# A nanobody against a TrmB-domain protein

The starting design was a nanobody modelled against a protein containing a TrmB transcription regulator N-terminal domain. It sat across a surface of helix, strand and loop, touching it with all three CDRs and part of its framework. All structures and changes in binding described here were predicted, and none was measured.

Target sequence: MKELSNRQRAVELLQKLGLKEYEAKCFVALWRLPKGTAKEISETSDVPRTRVYDAIQVLEAKGFVEVQHSNPQQFRAVSVDEAAETLRQKYESRTETLIEAIEDIEPAASDADEEVTHEVWSLSGGSAIANRTQQLIDSANQEIIFVVAREDALTEELLEYLRTVQQTGISILIGAVDEPLRSRVQNELPDVRTFVSGLEWLNGSPPNQSDEVTISLLLLVDQNTILVSSIHEKNNNESEKERAVFGRGFDNGLVVIVRRLMATGLQSTDDS

Starting nanobody: EVQLVESGGGLVQAGGSLRLSCVASGITISNRYMAWYRQPPGNERDWVATIWRDDTSYADSVKGRFTVSRDNAKNTLYLQMNSLEPEDTATYYCWDLLGAIWGQGTLVTVSS

The two are predicted to dock like this:
């Protein structure tokens, strides 16, 4: 019973990765066999035999299936690790080709850089926000001030990244909403300066309402660029609804607000 | 009522030194996050140096030549500028993060 559920899950995932339904069913069937004729694949996969040859031909062309030229022909799936690596390389190659194609597109002439100082933008999704956070940190020439409001904002990926960036000589200050979190940050990043932000109230619920949204991260780069992320937790989906806003410009209203919030913790007593 | 007053600017030959002062009133500068910025003629303000508690940081263009410090007894922030170059010509501003205030600036002119 678990095996049937896992087979259906594998078929669904393979389809999301670009296989058609019958191609995915035949591949998973070969995993169980693990070697078989078109008849045996049809019986195991519930794919009509007339369709198995076409599905196998596509799988062979993609490098997922081997053919033994016997009578009758026999087919075998490559190992899961080999198939996964073939898929990774394919999508990496497509991404590189896309980048090259986009770089050949001439951008419209504009003074858009001059107007960036008054704009605020939003972004959704944990991976996209993490990528933007790294890009903003990479752009730093002076200083990064980083306030974490939640323990789960301190992913191992982020910590390792901050260790790397610290070695470039950029000033890094990390605030935490409370002393226990600050101590954990200091333990993970011994050479980074830490402080208690004074912003624990950002995680509190507003009066009179159940607040389903919490602030996860505040980032200030070079006193000039901000990112503020929040997490909406009402969904049954354990994948978060993470949102972020970002803005640039020393006099940008949102940047000024975040700068003022940072100042509260930076001027606090009881230096850590 | 909070004020920052810069002084110590002037004309100096390349290779020379100046010490800028920023005297604060209405606040106590001990441990505060404060910075020096400069505005070259016809250009935007550029960050020069920051001090927070005992930590200092500097723009790449001034590292090794400029030193920010403070004297808590005099409530004064300093910028010691050595090995001055014509590119250092600017109006220099003191800035306090918490008060969100600037001084009025002091002009430094470095002749070649």
């Amino acid at each position: 019973m678990k095996e049937l559920s896992n087979r259906q899950r594998a078929v669904e995932l393979l389809q999301k990765l670009g296989l058609k339904e019958y191609e995915a069913k035949c591949f998973v069937a070969l995993w169980r066999l693990p070697k078989g004729t078109a008849k045996e694949i049809s019986e195991t996969s519930d794919v009509p035999r007339t369709r198995v040859y076409d599905a196998i031909q596509v799988l062979e062309a993609k490098g997922f299936v081997e053919v033994q030229h016997s009578n009758p022909q026999q087919f075998r799936a490559v190992s899961v690790d080999e198939a996964a690596e073939t898929l990774r390389q394919k999508y990496e190659s497509r991404t590189e080709t896309l980048i090259e194609a986009i770089e050949d597109i001439e951008p419209a002439a504009s003074d858009a850089d001059e107007e960036v100082t008054h704009e605020v933008w939003s972004l959704s999704g944990g991976s996209a926000i993490a990528n933007r956070t790294q890009q903003l940190i990479d752009s730093a020439n002076q200083e990064i001030i980083f306030v974490v409001a939640r323990e789960d904002a301190l992913t191992e990926e982020l910590l390792e990244y901050l260790r790397t960036v610290q070695q470039t000589g950029i000033s890094i200050l990390i605030g935490a909403v409370d002393e226990p979190l600050r101590s954990r940050v200091q333990n993970e990043l011994p050479d980074v300066r830490t402080f208690v932000s004074g912003l624990e109230w950002l995680n509190g619920s507003p009066p009179n309402q159940s607040d389903e949204v919490t602030i996860s991260l505040l980032l200030l780069v070079d006193q000039n660029t901000i990112l503020v992320s929040s997490i909406h937790e009402k969904n049954n989906n354990e994948s978060e609804k993470e949102r972020a806003v970002f803005g640039r410009g020393f006099d940008n209203g949102l940047v000024v607000i975040v700068r003022r919030l940072m100042a509260t913790g930076l001027q606090s007593t009881d230096d850590s | 009522e909070v004020q920052l007053v810069e002084s110590g600017g002037g004309l100096v030959q390349a290779g020379g030194s100046l010490r800028l002062s920023c005297v604060a009133s209405g606040i106590t500068i001990s441990n505060r996050y404060m910075a020096w910025y400069r505005q070259p003629p016809g250009n935007e303000r550029d960050w020069v140096a920051t001090i927070w508690r005992d930590d200092t940081s500097y723009a790449d263009s001034v590292k090794g030549r400029f030193t920010v410090s403070r004297d808590n007894a005099k409530n004064t922030l300093y910028l010691q500028m050595n090995s001055l170059e014509p590119e250092d010509t600017a109006t220099y501003y003191c800035w306090d993060l918490l008060g969100a205030i600037w001084g009025q600036g002091t002009l430094v002119t470095v002749s070649s």

Residues are numbered sequentially along each chain, rather than by an antibody scheme.

In CDR1, the binder's Tyr33 hydrogen-bonded to target Glu143 and Gln223 and lay against Leu266, while binder Arg32 met target Gln267. In CDR2, Trp52 covered target Leu173, Phe195 and Leu266, and Asp55 paired with target Arg193. In CDR3, Trp95 rested on target Gln223, Phe250 and Arg259, while Leu97 and Leu98 lay along the helix bearing Ala263. Framework residues Trp47 and Trp102 touched target Gln142 and Phe250, respectively.

Each mutant was made from the running best and compared with it. Every swap named is in the binder.

## CDR1 and CDR3 around target Glu143 and Ala263

The swap p.Tyr33Ser made predicted binding far weaker. Tyrosine had offered a ring to target Leu266 and hydrogen bonds to Glu143 and Gln223, whereas the mutant could not be placed reliably. Serine keeps a hydroxyl, but probably holds it too near the backbone to reach those partners, and it has no ring to bury.

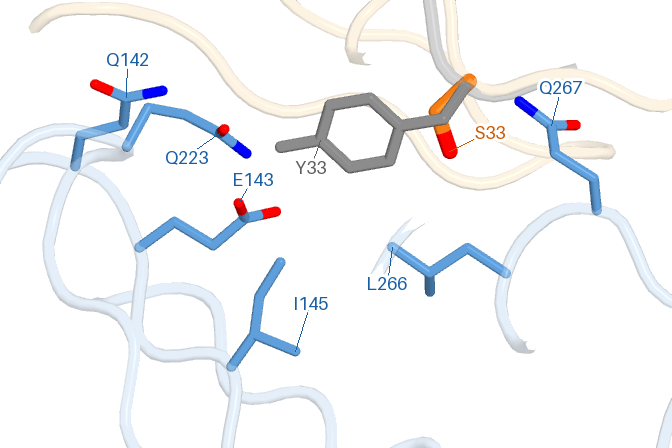
The p.Tyr33Ser mutant laid onto the starting pose near target Glu143, Gln223 and Leu266, with the old side chain gray, the new one orange and target residues blue. Here and below, any dashes link polar atoms that lie close in one sampled model; the description keeps to bonds found in a majority of the models.

With p.Leu97Lys, computed binding went down sharply. This CDR3 leucine had rested against target Arg259 and Ala263, and no dependable pose emerged with lysine. A positive charge beside an arginine, in a spot previously filled by hydrocarbon, was a likely liability.

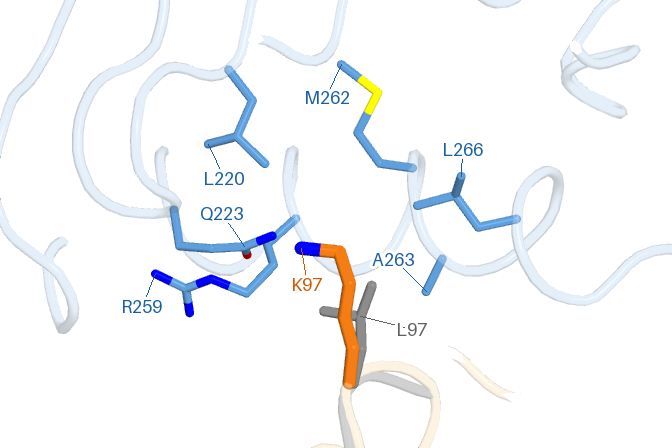
The p.Leu97Lys mutant laid onto the starting pose near target Arg259, Ala263 and Leu266.

Predicted binding was also much weaker for p.Tyr33Trp, and its placement was uncertain. Tryptophan remains aromatic, but it is broader and lacks the terminal hydroxyl, so it may have been unable to reproduce tyrosine's fit between target Glu143, Gln223 and Leu266.

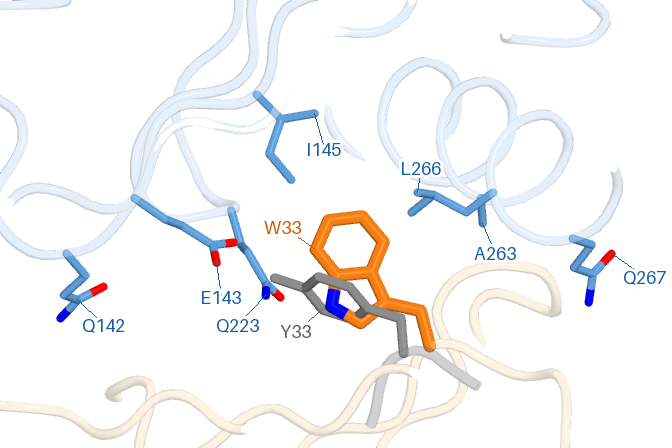
The p.Tyr33Trp swap with target Glu143, Gln223 and Leu266.

## CDR2 at target Arg193

For p.Asp55Gly, computed binding fell steeply. The binder's aspartate had formed a salt bridge with target Arg193, and the glycine mutant gave no trustworthy pose. Losing the charge pair is the simplest explanation, although glycine could also have loosened CDR2.

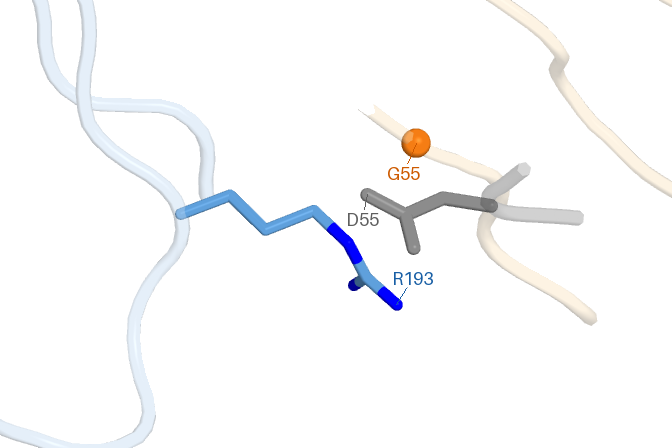
The p.Asp55Gly swap with target Arg193.

## The target helix and the neighbouring strands

The swap p.Leu97Gly left predicted binding far weaker. It removed the whole side chain that had met target Arg259 and Ala263, and the complex could not be modelled with confidence. Since no charge was introduced, this suggested that leucine's nonpolar bulk itself mattered.

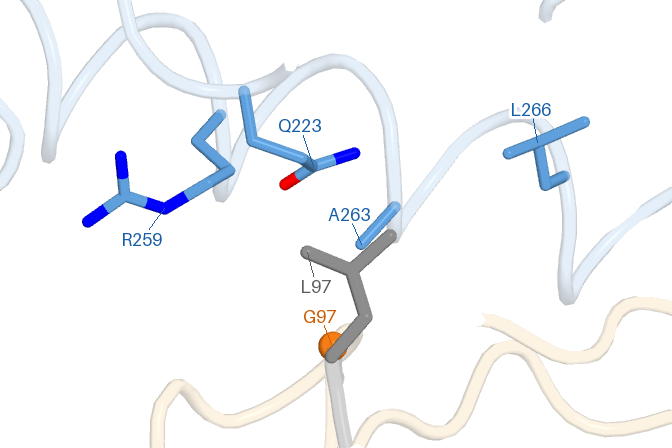
The p.Leu97Gly swap with target Arg259, Ala263 and Leu266.

Computed binding dropped a long way with p.Leu97Val, again without a credible pose. Valine is hydrophobic, but shorter than leucine and branched closer to the backbone. The contact with target Arg259 and Ala263 seemed to require reach and shape as well as nonpolar character.

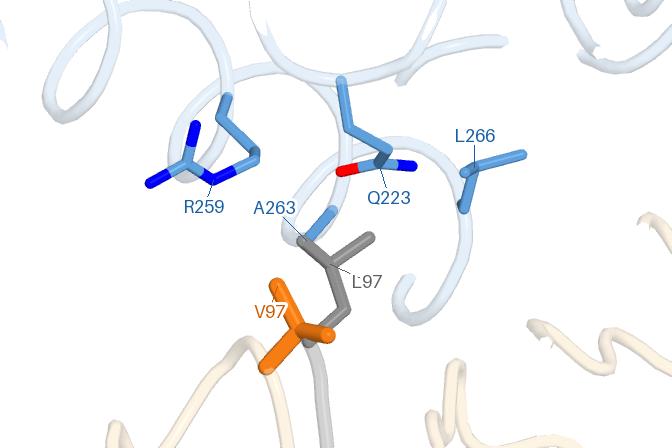
The p.Leu97Val swap with target Arg259, Ala263 and Leu266.

The p.Tyr33Phe mutant had much weaker predicted binding and no settled position on the target. It differed from the running best only by the hydroxyl that had hydrogen-bonded to target Glu143 and Gln223. A ring able to meet Leu266 was apparently not enough without that polar tip.

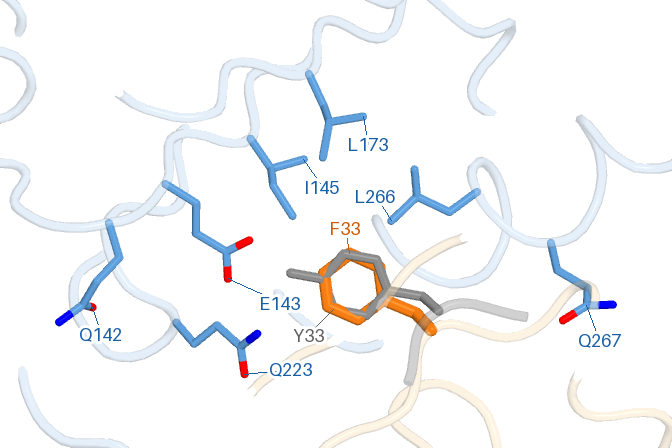
The p.Tyr33Phe swap with target Glu143, Gln223 and Leu266.

## CDR3 beside target Arg260

With p.Leu98Gly, computed binding went up. Leucine had lain against target Ala263 and Gln267; glycine gave up those contacts, and a backbone hydrogen bond to target Arg260 appeared. Its small size and flexibility may have let the loop approach the helix more comfortably. This mutant became the running best.

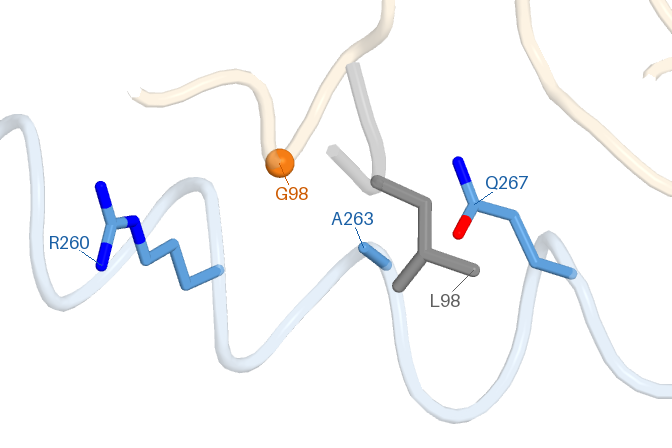
The p.Leu98Gly swap with target Arg260, Ala263 and Gln267.

Adding p.Gly99Ser left predicted binding essentially unchanged. Both glycine and serine only grazed target Arg260, so the added hydroxyl had little to engage. Elsewhere, binder Tyr33 gained a backbone hydrogen bond with target Gln267, while Gly98 lost its bond to Arg260, and these changes may have offset each other. The swap was not kept.

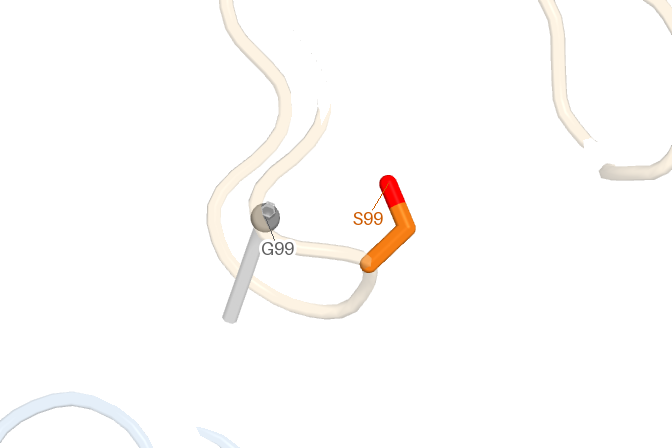
The p.Gly99Ser swap, with no target residue close enough to be drawn.

## CDR1 and CDR3 around target Leu266

On the Gly98 background, p.Tyr33Glu sent computed binding sharply down. In this running best, Tyr33 hydrogen-bonded to target Glu143 and lay against Leu173 and Leu266. The mutant had no reliable pose, plausibly because glutamate removed the ring and brought a negative charge toward another carboxylate.

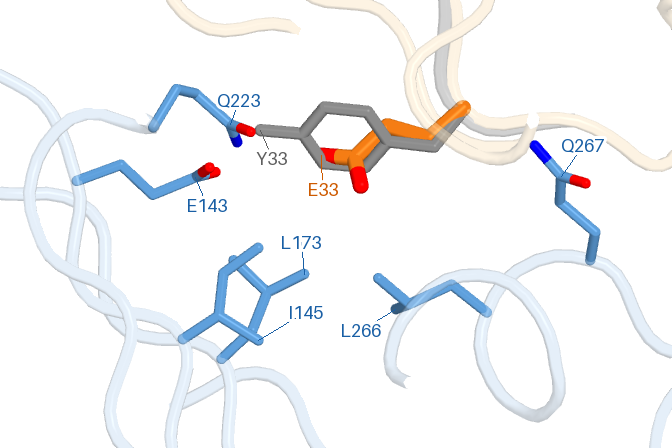
The p.Tyr33Glu mutant laid onto the running best's pose near target Glu143, Leu173 and Leu266.

Predicted binding became far weaker with p.Leu97Asn, which could not be positioned with any certainty. Leu97 had by then been touching target Leu266 as well as Arg259 and Ala263. Asparagine branches at the same point as leucine, but its polar amide was probably a poor match for this largely nonpolar contact.

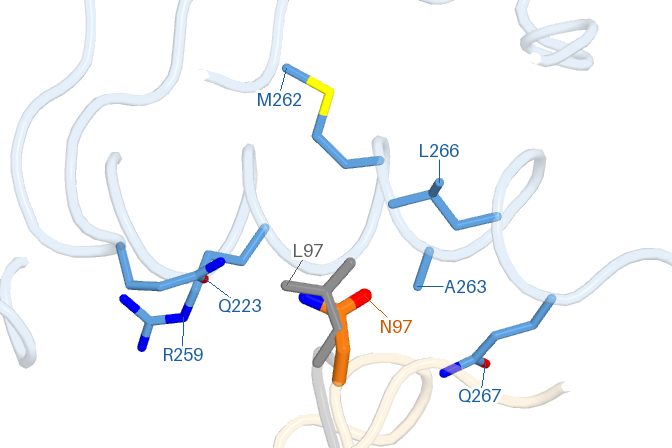
The p.Leu97Asn mutant laid onto the running best's pose near target Arg259, Ala263 and Leu266.

A large fall in computed binding followed p.Tyr33Lys, and no convincing pose was found. Lysine could in principle pair with target Glu143, but its flexible chain presumably could not replace a flat ring against Leu173 and Leu266. Charge complementarity alone did not appear to satisfy this site.

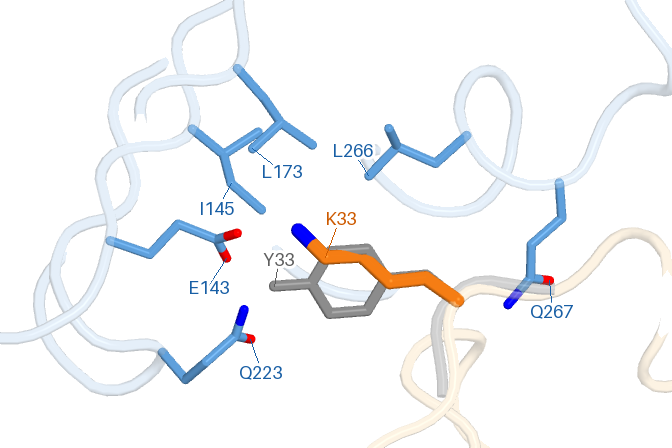
The p.Tyr33Lys mutant laid onto the running best's pose near target Glu143, Leu173 and Leu266.

Tried again with Gly98 present, p.Tyr33Trp made predicted binding much weaker. This time a pose emerged, with the indole against target Ile145, Leu220, Gln223, Arg259, Met262, Ala263 and Leu266. However, the hydrogen bond to Glu143 was gone, binder Trp95 lost touch with target Gln223 and Arg259, and binder Leu97 also left Arg259. The larger ring seemed to gain its contacts at its neighbours' expense.

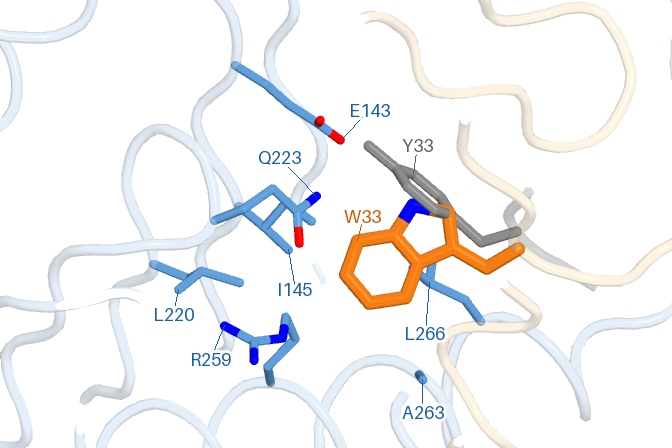
The p.Tyr33Trp swap with target Glu143, Ile145, Leu220, Gln223, Arg259, Ala263 and Leu266.

## CDR2 over target Leu173 and Phe195

The swap p.Trp52Leu gave stronger predicted binding. Leucine kept the nonpolar contacts with target Leu173 and Leu266, but gave up tryptophan's contact with Phe195 and its hydrogen bond to the Leu266 backbone. The whole binder shifted, and framework Tyr37 came against target Gln142 and hydrogen-bonded to Glu143 and Gln223. Meanwhile, binder Trp47 left target Gln142, Trp102 left Phe250, and Gly98 lost its bond to Arg260. The smaller side chain may have allowed a better overall seating, though no single contact could be credited. The swap was kept.

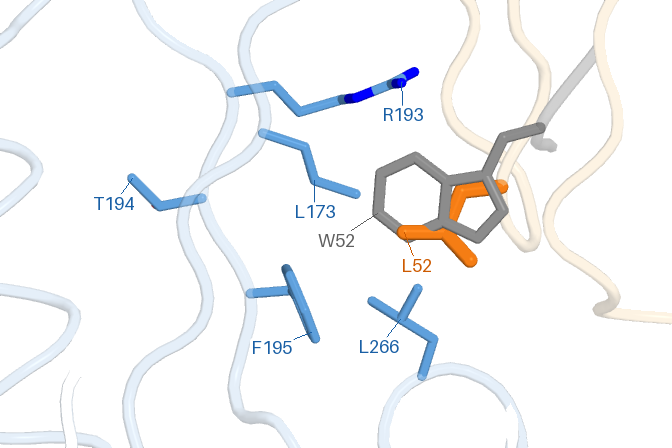
The p.Trp52Leu swap with target Leu173, Phe195 and Leu266.

## The interface as a whole

The best design overall was p.Trp52Leu/p.Leu98Gly. Its predicted binding was stronger than that of the starting nanobody, and its interface was modelled with moderate confidence.

Final nanobody: EVQLVESGGGLVQAGGSLRLSCVASGITISNRYMAWYRQPPGNERDWVATILRDDTSYADSVKGRFTVSRDNAKNTLYLQMNSLEPEDTATYYCWDLGGAIWGQGTLVTVSS

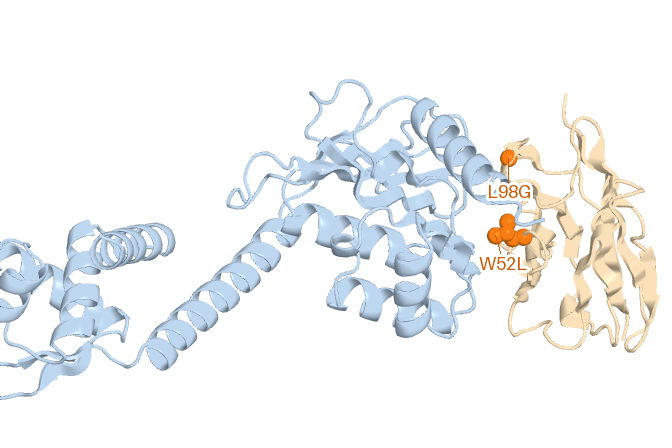
The whole final complex, with the target pale blue, the binder pale orange and side chains that differ from the start shown as orange spheres.

The predictions favored tyrosine at binder position 33, combining a hydroxyl for target Glu143 with a ring for Ile145, Leu173 and Leu266. They favored leucine at 97, against target Ile145, Arg259 and Ala263. Aspartate was preferred to glycine at 55, although its salt bridge was not among the final contacts. Binder Trp95, on target Gln223, Phe250 and Arg259, and Tyr37, bonded to Glu143 and Gln223, also carried the final interface, but neither was varied.

Less bulk was favored at 52 and 98, with leucine against target Leu173 and Leu266 at the former and glycine at the latter. Serine at 99 made little difference. The changes to avoid, by these predictions, were removing the hydroxyl or ring at 33, enlarging that ring, and placing a shorter, polar or charged side chain at 97.